# Tuning an antibody against a molybdopterin synthase sulfur carrier subunit

The starting design was an antibody Fv modelled on the molybdopterin synthase sulfur carrier subunit from Verrucomicrobiota. Every structure and outcome here is a computed prediction, with no experimental measurement behind it.

Target: MRIKVQFFSYFRDLAGCDGGVEEVPEGASVSVLLARLMARHPRLAAADRCALVAVGVDYAARDRVLADGDEVSLFPPVQGG

Starting design: VH: EVQLVQSGGDLVQPGGSLRLSCAVSGFTVSSRISTWVRQAPGRGLEWVSLIIPSGLKVYADSVKGRFTISRDNSKNTLYLQMNSLRVEDTAVYYCARPDDDNPGTDALVYWGQGTLVTVSS VL: DIQMTQSPSALSASVGDRVTITCQASQDIHKYVNWYQQKPGKAPKLLIYDASNLQTGVPSRFSGGGSGTDFTFTISSLQPEDIATYYCHQDFTPLWTFGQGTKVELK

Predicted structure:
């Protein structure tokens, strides 16, 4: 299935782009998506644990199951929030 | 030509409600971040809210639970629904957005002219 | 929240003077600071984005610098039309913040 990814702020620098489409297995979670993004964009690995992740209109936990065509947005972490 | 045309400002009593509108032309309202920024009389700029292309909404603590940012893609319009208004919400409200032609930054290139909201008994 | 502390709050300068305004973030925000100019009764205008990039159509006397927590904004030779209030703004996190502003006046 295909996931639309958008990088925000410092994550654009780490990825070298503002986003793209990522293919993941059917039923994949956010954590599976993040692992594939780290493989494609190695500089993201240092920030992976702390990234804020949104799926569509909601912030999402890493165990959130994705659906085909979901739009996932990634932000740098916020201290205390 | 990009334009952000604002409307909906008024004088309201504390506890009242008001909806601000920001009609966007030149760009699709959902292509980039859209934001509301306010300025109380004689004061500095205060960020109020934003909505990102996926529809995620983010709010300043001072308005969370009372204000709702939204958009209507068919009308190419951004909204701010303000409920439970307080005297301290009195401000000029601006809508603003980045340029579609510079996707590497969210810096606010296009601004509406501002609309005054006065909350007074 | 990331606090943006702007300095000074106000300054007076003569035409031709070099003007420097600083902005300090409460945490590392890399380059993710923008600078706006606002004249009375008008909407803000973007001058500098991502710490040091000059926005299209902005005169070259405006510049910005810094990274991490300490940022500067400079007008190399003040002009009468530069009398305004200047704001820094961070967009590093989804919770945006502005500095308190710096009012620039003619001496």
């Amino acid at each position: 299935m295909r996931i639309k990814v958008q990088f925000f702020s410092y994550f654009r620098d780490l990825a070298g782009c503002d986003g793209g489409v990522e293919e993941v297995p059917e039923g994949a979670s956010v954590s599976v998506l993040l692992a594939r993004l780290m493989a494609r964009h190695p500089r993201l690995a240092a920030a992976d644990r702390c990234a804020l992740v949104a799926v569509g209109v909601d912030y999402a936990a890493r165990d959130r199951v994705l659906a085909d065509g979901d739009e996932v947005s990634l932000f740098p972490p916020v201290q205390g929030g | 030509e990009v334009q952000l045309v604002q409307s909906g400002g008024d004088l309201v009593q504390p506890g009242g409600s008001l909806r601000l509108s920001c009609a966007v032309s030149g760009f699709t309202v959902s292509s980039r971040i859209s934001t509301w920024v306010r300025q109380a009389p004689g004061r500095g700029l205060e960020w109020v809210s934003l909505i990102i292309p996926s529809g995620l909404k983010v709010y300043a603590d001072s308005v969370k639970g009372r204000f709702t940012i939204s958009r209507d893609n068919s009308k190419n319009t951004l909204y701010l629904q303000m409920n439970s208004l307080r005297v301290e919400d009195t401000a000029v409200y601006y809508c603003a957005r980045p340029d579609d032609d510079n996707p590497g930054t969210d810096a606010l290139v296009y601004w509406g002219q501002g609309t005054l909201v006065t909350v007074s008994s | 929240d990331i606090q943006m502390t702007q300095s000074p709050s106000a300054l007076s300068a003569s035409v031709g003077d070099r003007v420097t305004i600083t902005c300090q973030a409460s945490q590392d925000i890399h380059k993710y600071v923008n600078w706006y100019q606002q004249k009375p009764g008008k909407a803000p205008k973007l001058l500098i984005y991502d710490a040091s990039n000059l926005q299209t159509g902005v005169p070259s006397r405006f510049s910005g610098g810094g990274s991490g927590t300490d940022f500067t904004f400079t007008i190399s030779s003040l002009q009468p039309e530069d009398i305004a209030t200047y704001y820094c703004h961070q967009d590093f996190t989804p919770l945006w913040t502005f500095g308190q502003g710096t009012k620039v006046e003619l001496k």

Numbering is sequential along each chain. Antibody residues are marked VH or VL, and unmarked residues are the target's.

CDR-H2 lay across the target's F8, F75 and the stretch from A54 to Y59. CDR-L3 reached S9, Y10 and the loop around P76, while CDR-L1 also met S9 and Y10. Salt bridges joined VH D106 to R12 and VL K31 to D13, both on a target helix.

## 1. VH I33L + VL F92N

VH I33, in CDR-H1, rested on F8. VL F92, in CDR-L3, lay against Y10 and P76, its backbone hydrogen-bonded to S9.

Predicted binding after these edits was weaker, so the starting design stayed. The leucine made no lasting contact, and the asparagine added a hydrogen bond to S9 but left Y10 and P76. Lost nonpolar contact at either position could explain this.

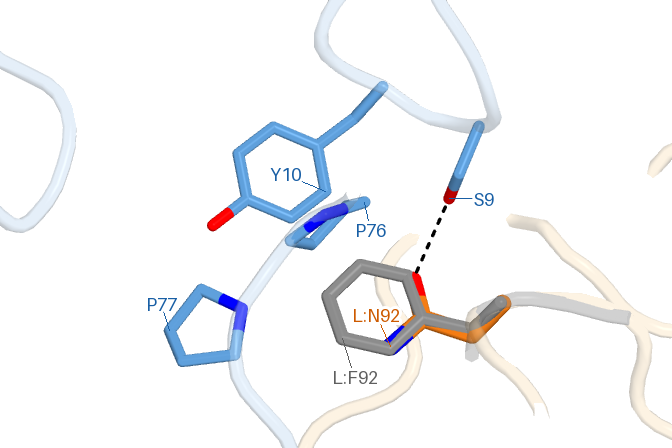
VL F92N beside S9, Y10 and P76, with the old side chain gray, the new one orange and target residues blue. These views use one predicted model apiece and draw its polar contacts as dashes; the text counts only contacts that most of the models share.

## 2. VH S54R + VH G55N

In CDR-H2, VH S54 hydrogen-bonded to the G56 backbone and touched E71, while VH G55 grazed V57.

The change seemed to hurt predicted binding badly and was dropped. No reliable complex emerged. Arginine may have been too large, or the loop may need glycine's backbone freedom.

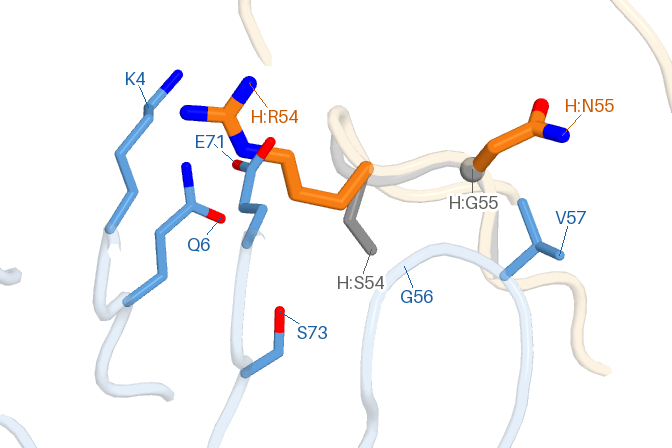
VH S54R + VH G55N laid onto the earlier pose, near G56, V57 and E71.

## 3. VH R32G + VL P94G

VH R32, in CDR-H1, sat near the like-charged R12. VL P94, in CDR-L3, rested on F75.

With both glycines, the complex was predicted to be less stable, and neither was kept. The charge repulsion disappeared, and VL G94 traded F75 for a backbone hydrogen bond with P77. VH gained contacts with F8, F75 and V78, but CDR-L1 lost some with S9, Y10 and Q79. Added flexibility may have let the antibody shift.

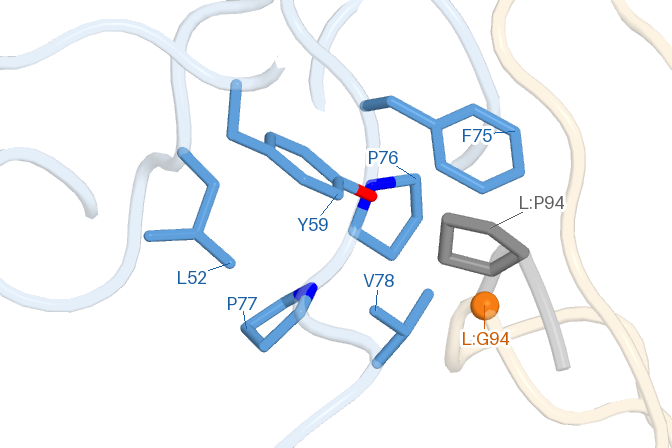
VL P94G near F75, P77 and V78.

## 4. VL Y32D

VL Y32, in CDR-L1, lay against S9 and Y10 and hydrogen-bonded to D13 and the S9 backbone.

Against the starting design, the prediction was better, making this the best design so far. The aspartate still touched S9 and bonded to the Y10 backbone, while VH G104 gained a backbone hydrogen bond to R12. These contacts do not clearly explain the gain, since an acid near D13 would normally be unfavorable.

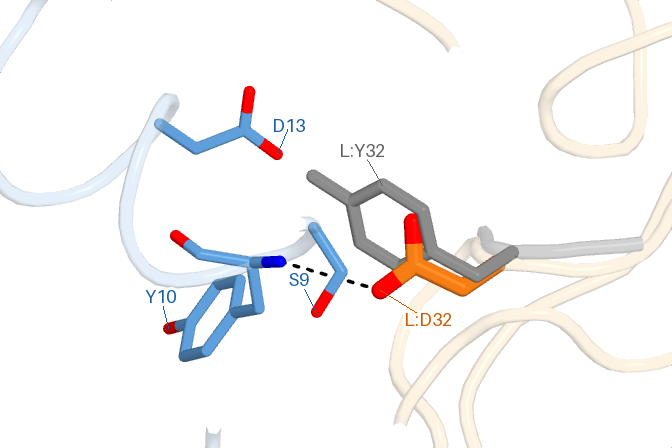
VL Y32D beside S9, Y10 and D13.

## 5. VL F92Y + VL P94I

VL F92 covered Y10 and P76, and VL P94 touched only F75.

Predicted affinity increased over the best design so far, and both edits were carried forward. The tyrosine kept the phenylalanine's contacts, while the isoleucine reached L52, Y59, F75 and V78. VL L95 replaced VL T93 against V78, and VL Q27 left Q79. Broader burial of hydrophobic surface was a plausible cause, though this design alone could not separate the edits.

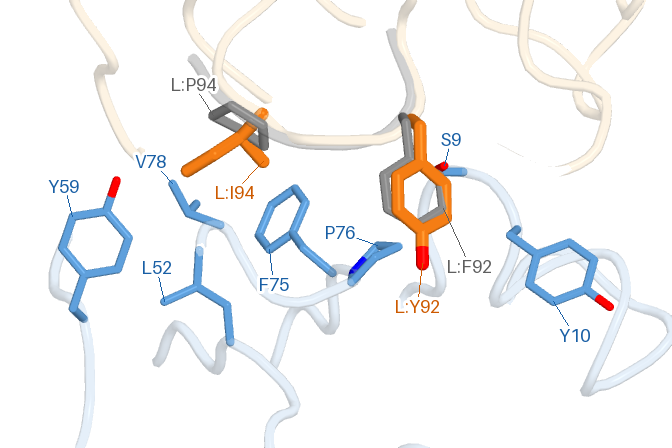
VL F92Y + VL P94I among Y10, L52, Y59, F75, P76 and V78.

## 6. VH G55L + VL K31R

VH G55 skimmed V57, and VL K31, in CDR-L1, formed a salt bridge with D13.

Predicted binding after these edits was far weaker, with no dependable placement on the target, and both were discarded. Arginine preserves lysine's charge, so the lost glycine was the likelier culprit.

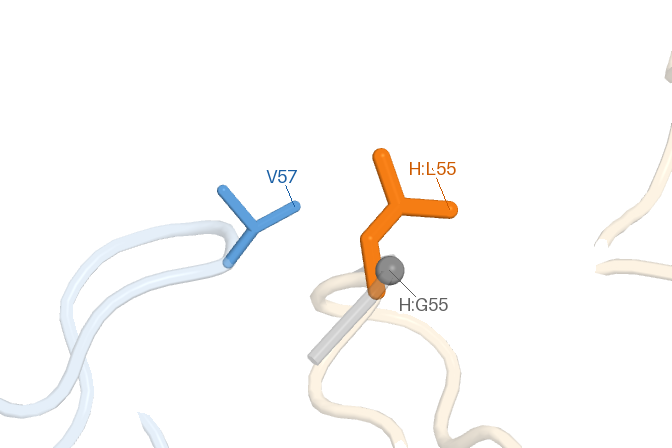
VH G55L next to V57.

## 7. VH T105E + VL D32G

VH T105, in CDR-H3, brushed R12. VL D32 by now hydrogen-bonded to S9, close to the like-charged D13.

The pair seemed to hurt predicted binding and was set aside. The glutamate only brushed R12, forming no salt bridge, and the glycine held no contact. VL T93 also took over V78 from VL I94. Losing the bond to S9 with little in return may have mattered.

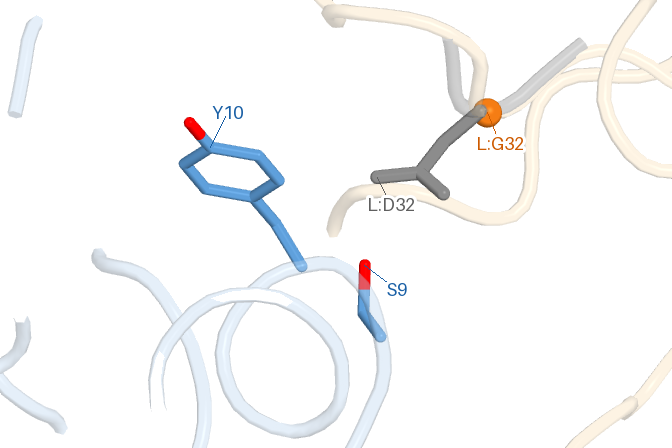
VL D32G beside S9 and Y10.

## 8. VL Y92F

VL Y92 lay against Y10 and P76, with a backbone bond to S9.

With phenylalanine restored, the complex was predicted to be about as stable as before, so tyrosine stayed. The contacts were unchanged. The hydroxyl thus appeared dispensable, which pointed to VL P94I as the source of the gain in design 5.

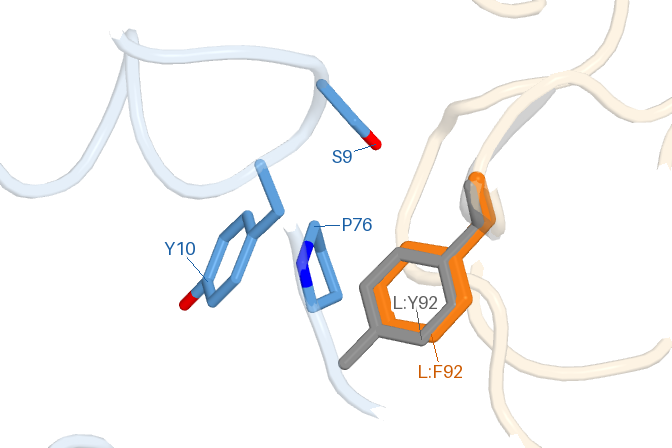
VL Y92F beside S9, Y10 and P76.

## 9. VL I94M

VL I94 nestled among L52, Y59, F75 and V78.

Compared with the best design so far, methionine gave a worse prediction, and isoleucine remained. The new side chain touched only F75. Both are hydrophobic, so shape probably decided it, with compact, branched isoleucine fitting better than a long, flexible chain.

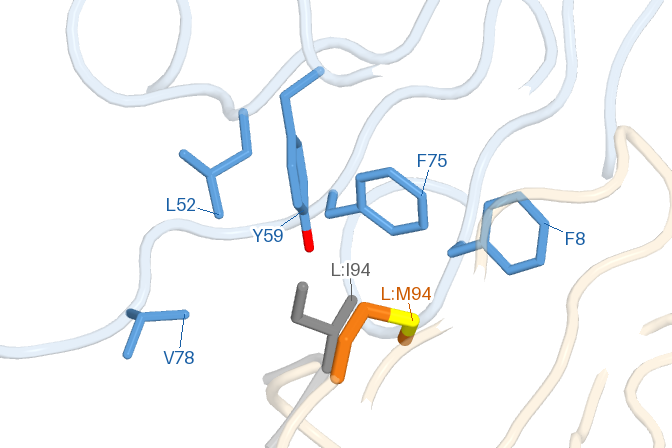
VL I94M near L52, Y59, F75 and V78.

## 10. VH S54A + VH L56M

VH S54 bonded to the G56 backbone. VH L56, also in CDR-H2, touched A54, V57, D58, Y59 and F75.

Predicted affinity decreased, and the edits were dropped. The alanine stayed against G56 and E71 but lacked the hydroxyl for the bond, while the methionine lost D58. Either loss could have outweighed the contact VL Q27 regained with Q79.

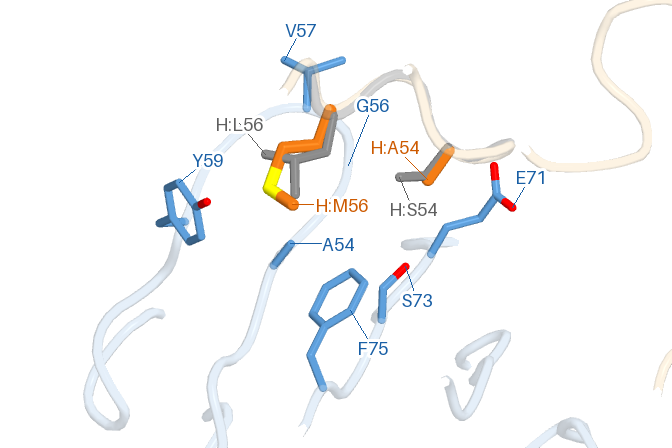
VH S54A + VH L56M near A54, G56, V57, Y59, E71 and F75.

## 11. VL Y92R

The ring of VL Y92 spanned Y10 and P76.

Modelled binding after this edit was far weaker, so tyrosine was retained. Arginine kept Y10 and the backbone bond to S9 but lost P76, while VL T93 picked up V78. Aromatic rings sit well against proline, and a flexible, charged side chain was probably a poor substitute.

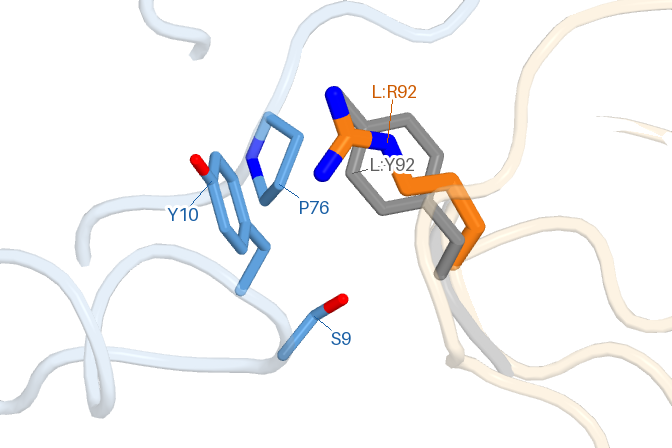
VL Y92R beside S9, Y10 and P76.

## 12. VH G55Y + VH K57T

In CDR-H2, VH G55 and VH K57 lightly touched V57 and Y59, respectively.

The change seemed to hurt predicted binding severely, leaving no trustworthy complex, and was abandoned. Asparagine, leucine and tyrosine in place of VH G55 had all ended this way. That suggested a need for glycine, although each came with another edit.

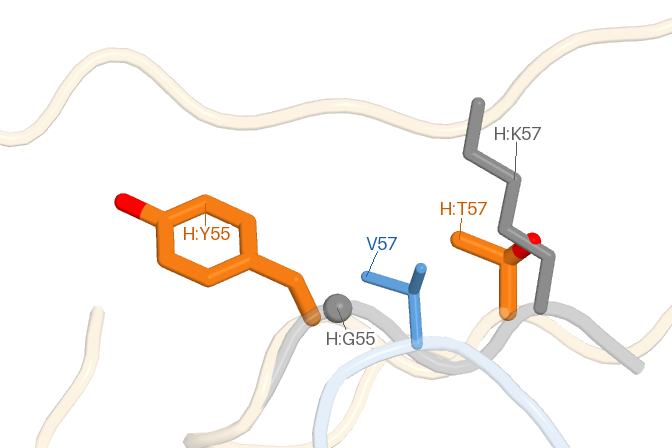
VH G55Y + VH K57T, with V57 drawn.

## 13. VL Y92F + VL I94W

VL Y92 covered Y10 and P76, while VL I94 occupied the patch around L52, Y59 and F75.

With these edits, the complex was predicted to be far less stable, and neither was adopted. The antibody found no convincing position. Since VL Y92F alone had been neutral, tryptophan was the likely cause, probably through excess bulk.

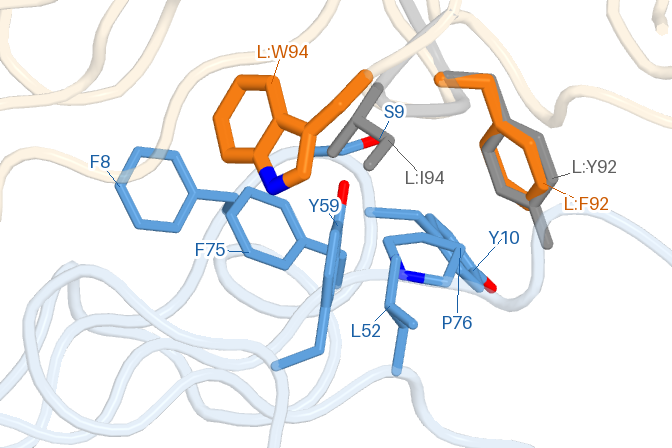
VL Y92F + VL I94W laid onto the earlier pose, near Y10, L52, Y59, F75 and P76.

## 14. VL D32Y

VL D32 hydrogen-bonded to S9 and sat near the negative charge of D13.

Against the best design so far, the prediction was about equivalent, so aspartate stayed. Tyrosine recovered its original contacts with S9, Y10 and D13, while VL I94 lost V78. Aspartate's earlier advantage therefore seemed to depend on its surroundings, perhaps on the CDR-L3 sequence.

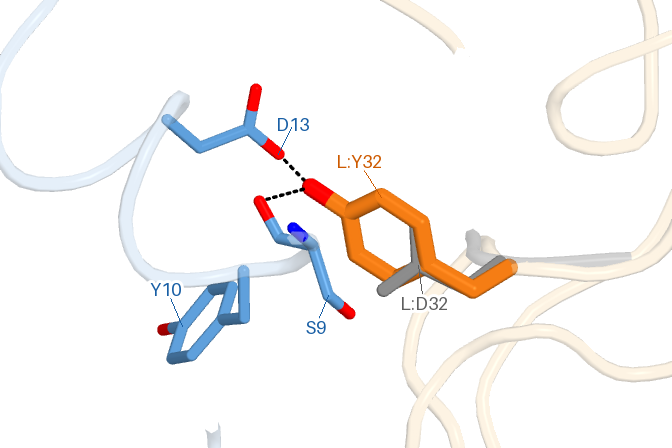
VL D32Y beside S9, Y10 and D13.

## 15. VH G104M + VL D32T

VH G104, in CDR-H3, offered only a backbone hydrogen bond to R12. VL D32 bonded to S9 beside D13.

Predicted affinity increased, making this the best design so far. The methionine kept the backbone bond and stretched over R12, C17 and D18, and VH P103 also reached D18. The threonine only grazed S9 and Y10, and VL I94 lost V78. The added CDR-H3 contact, the removal of an acid near D13, or both could have helped.

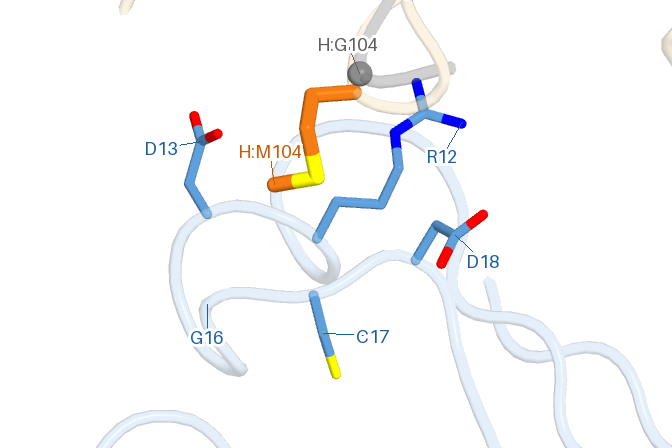
VH G104M near R12, C17 and D18.

## 16. VH I52K + VL D91E

VH I52, in CDR-H2, rested on F8 and F75. VL D91, in CDR-L3, made a backbone hydrogen bond to S9.

Predicted binding after these edits was far weaker, and both were discarded. No credible complex formed. Burying a charged lysine against phenylalanines was probably costly, though the longer glutamate may have contributed.

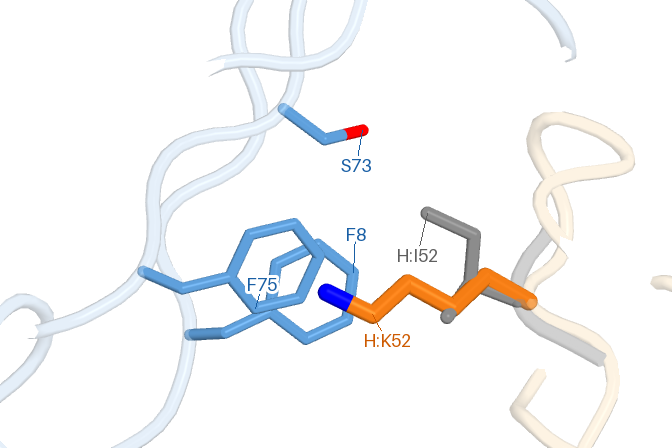
VH I52K laid onto the earlier pose, near F8, S73 and F75.

## The resulting antibody

Design 15 was the overall best, carrying VH G104M + VL Y32T + VL F92Y + VL P94I. It was predicted to bind far better than the start, with a confidently modelled interface.

Final design: VH: EVQLVQSGGDLVQPGGSLRLSCAVSGFTVSSRISTWVRQAPGRGLEWVSLIIPSGLKVYADSVKGRFTISRDNSKNTLYLQMNSLRVEDTAVYYCARPDDDNPMTDALVYWGQGTLVTVSS VL: DIQMTQSPSALSASVGDRVTITCQASQDIHKTVNWYQQKPGKAPKLLIYDASNLQTGVPSRFSGGGSGTDFTFTISSLQPEDIATYYCHQDYTILWTFGQGTKVELK

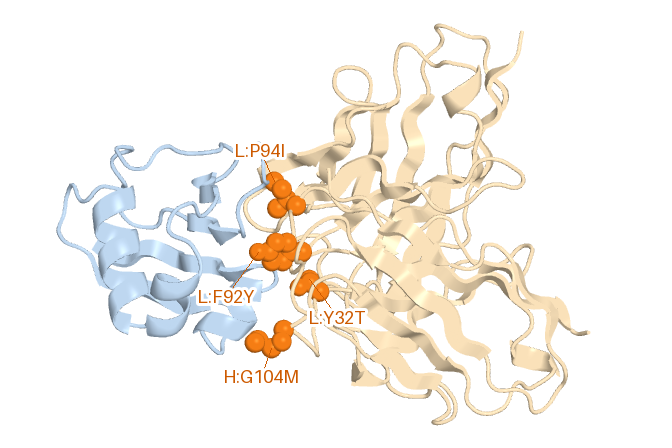
The whole final complex, with the target pale blue, the antibody pale orange and side chains that differ from the start as orange spheres.

## What this target wants

The predictions favored close-fitting nonpolar side chains on the target's hydrophobic face: VH I33 and VH I52 on F8, and VH L56 and VL I94 on Y59 and F75. The best-supported preferences were isoleucine at VL 94 and an aromatic ring, phenylalanine or tyrosine, at VL 92 against Y10 and P76.

Polar anchors ran from VH S54 to the G56 backbone, from the CDR-L3 backbone to S9, and from VH D106 to R12. Methionine at VH 104 extended the interface to C17 and D18, though it was only tried together with threonine at VL 32, a position that accepted varied side chains.

The predictions argued against methionine or tryptophan at VL 94 and arginine at VL 92. On the less certain evidence of paired edits, they also discouraged a charge at VH 52, replacing VH S54 or VH G55, and introducing glycine at contact positions.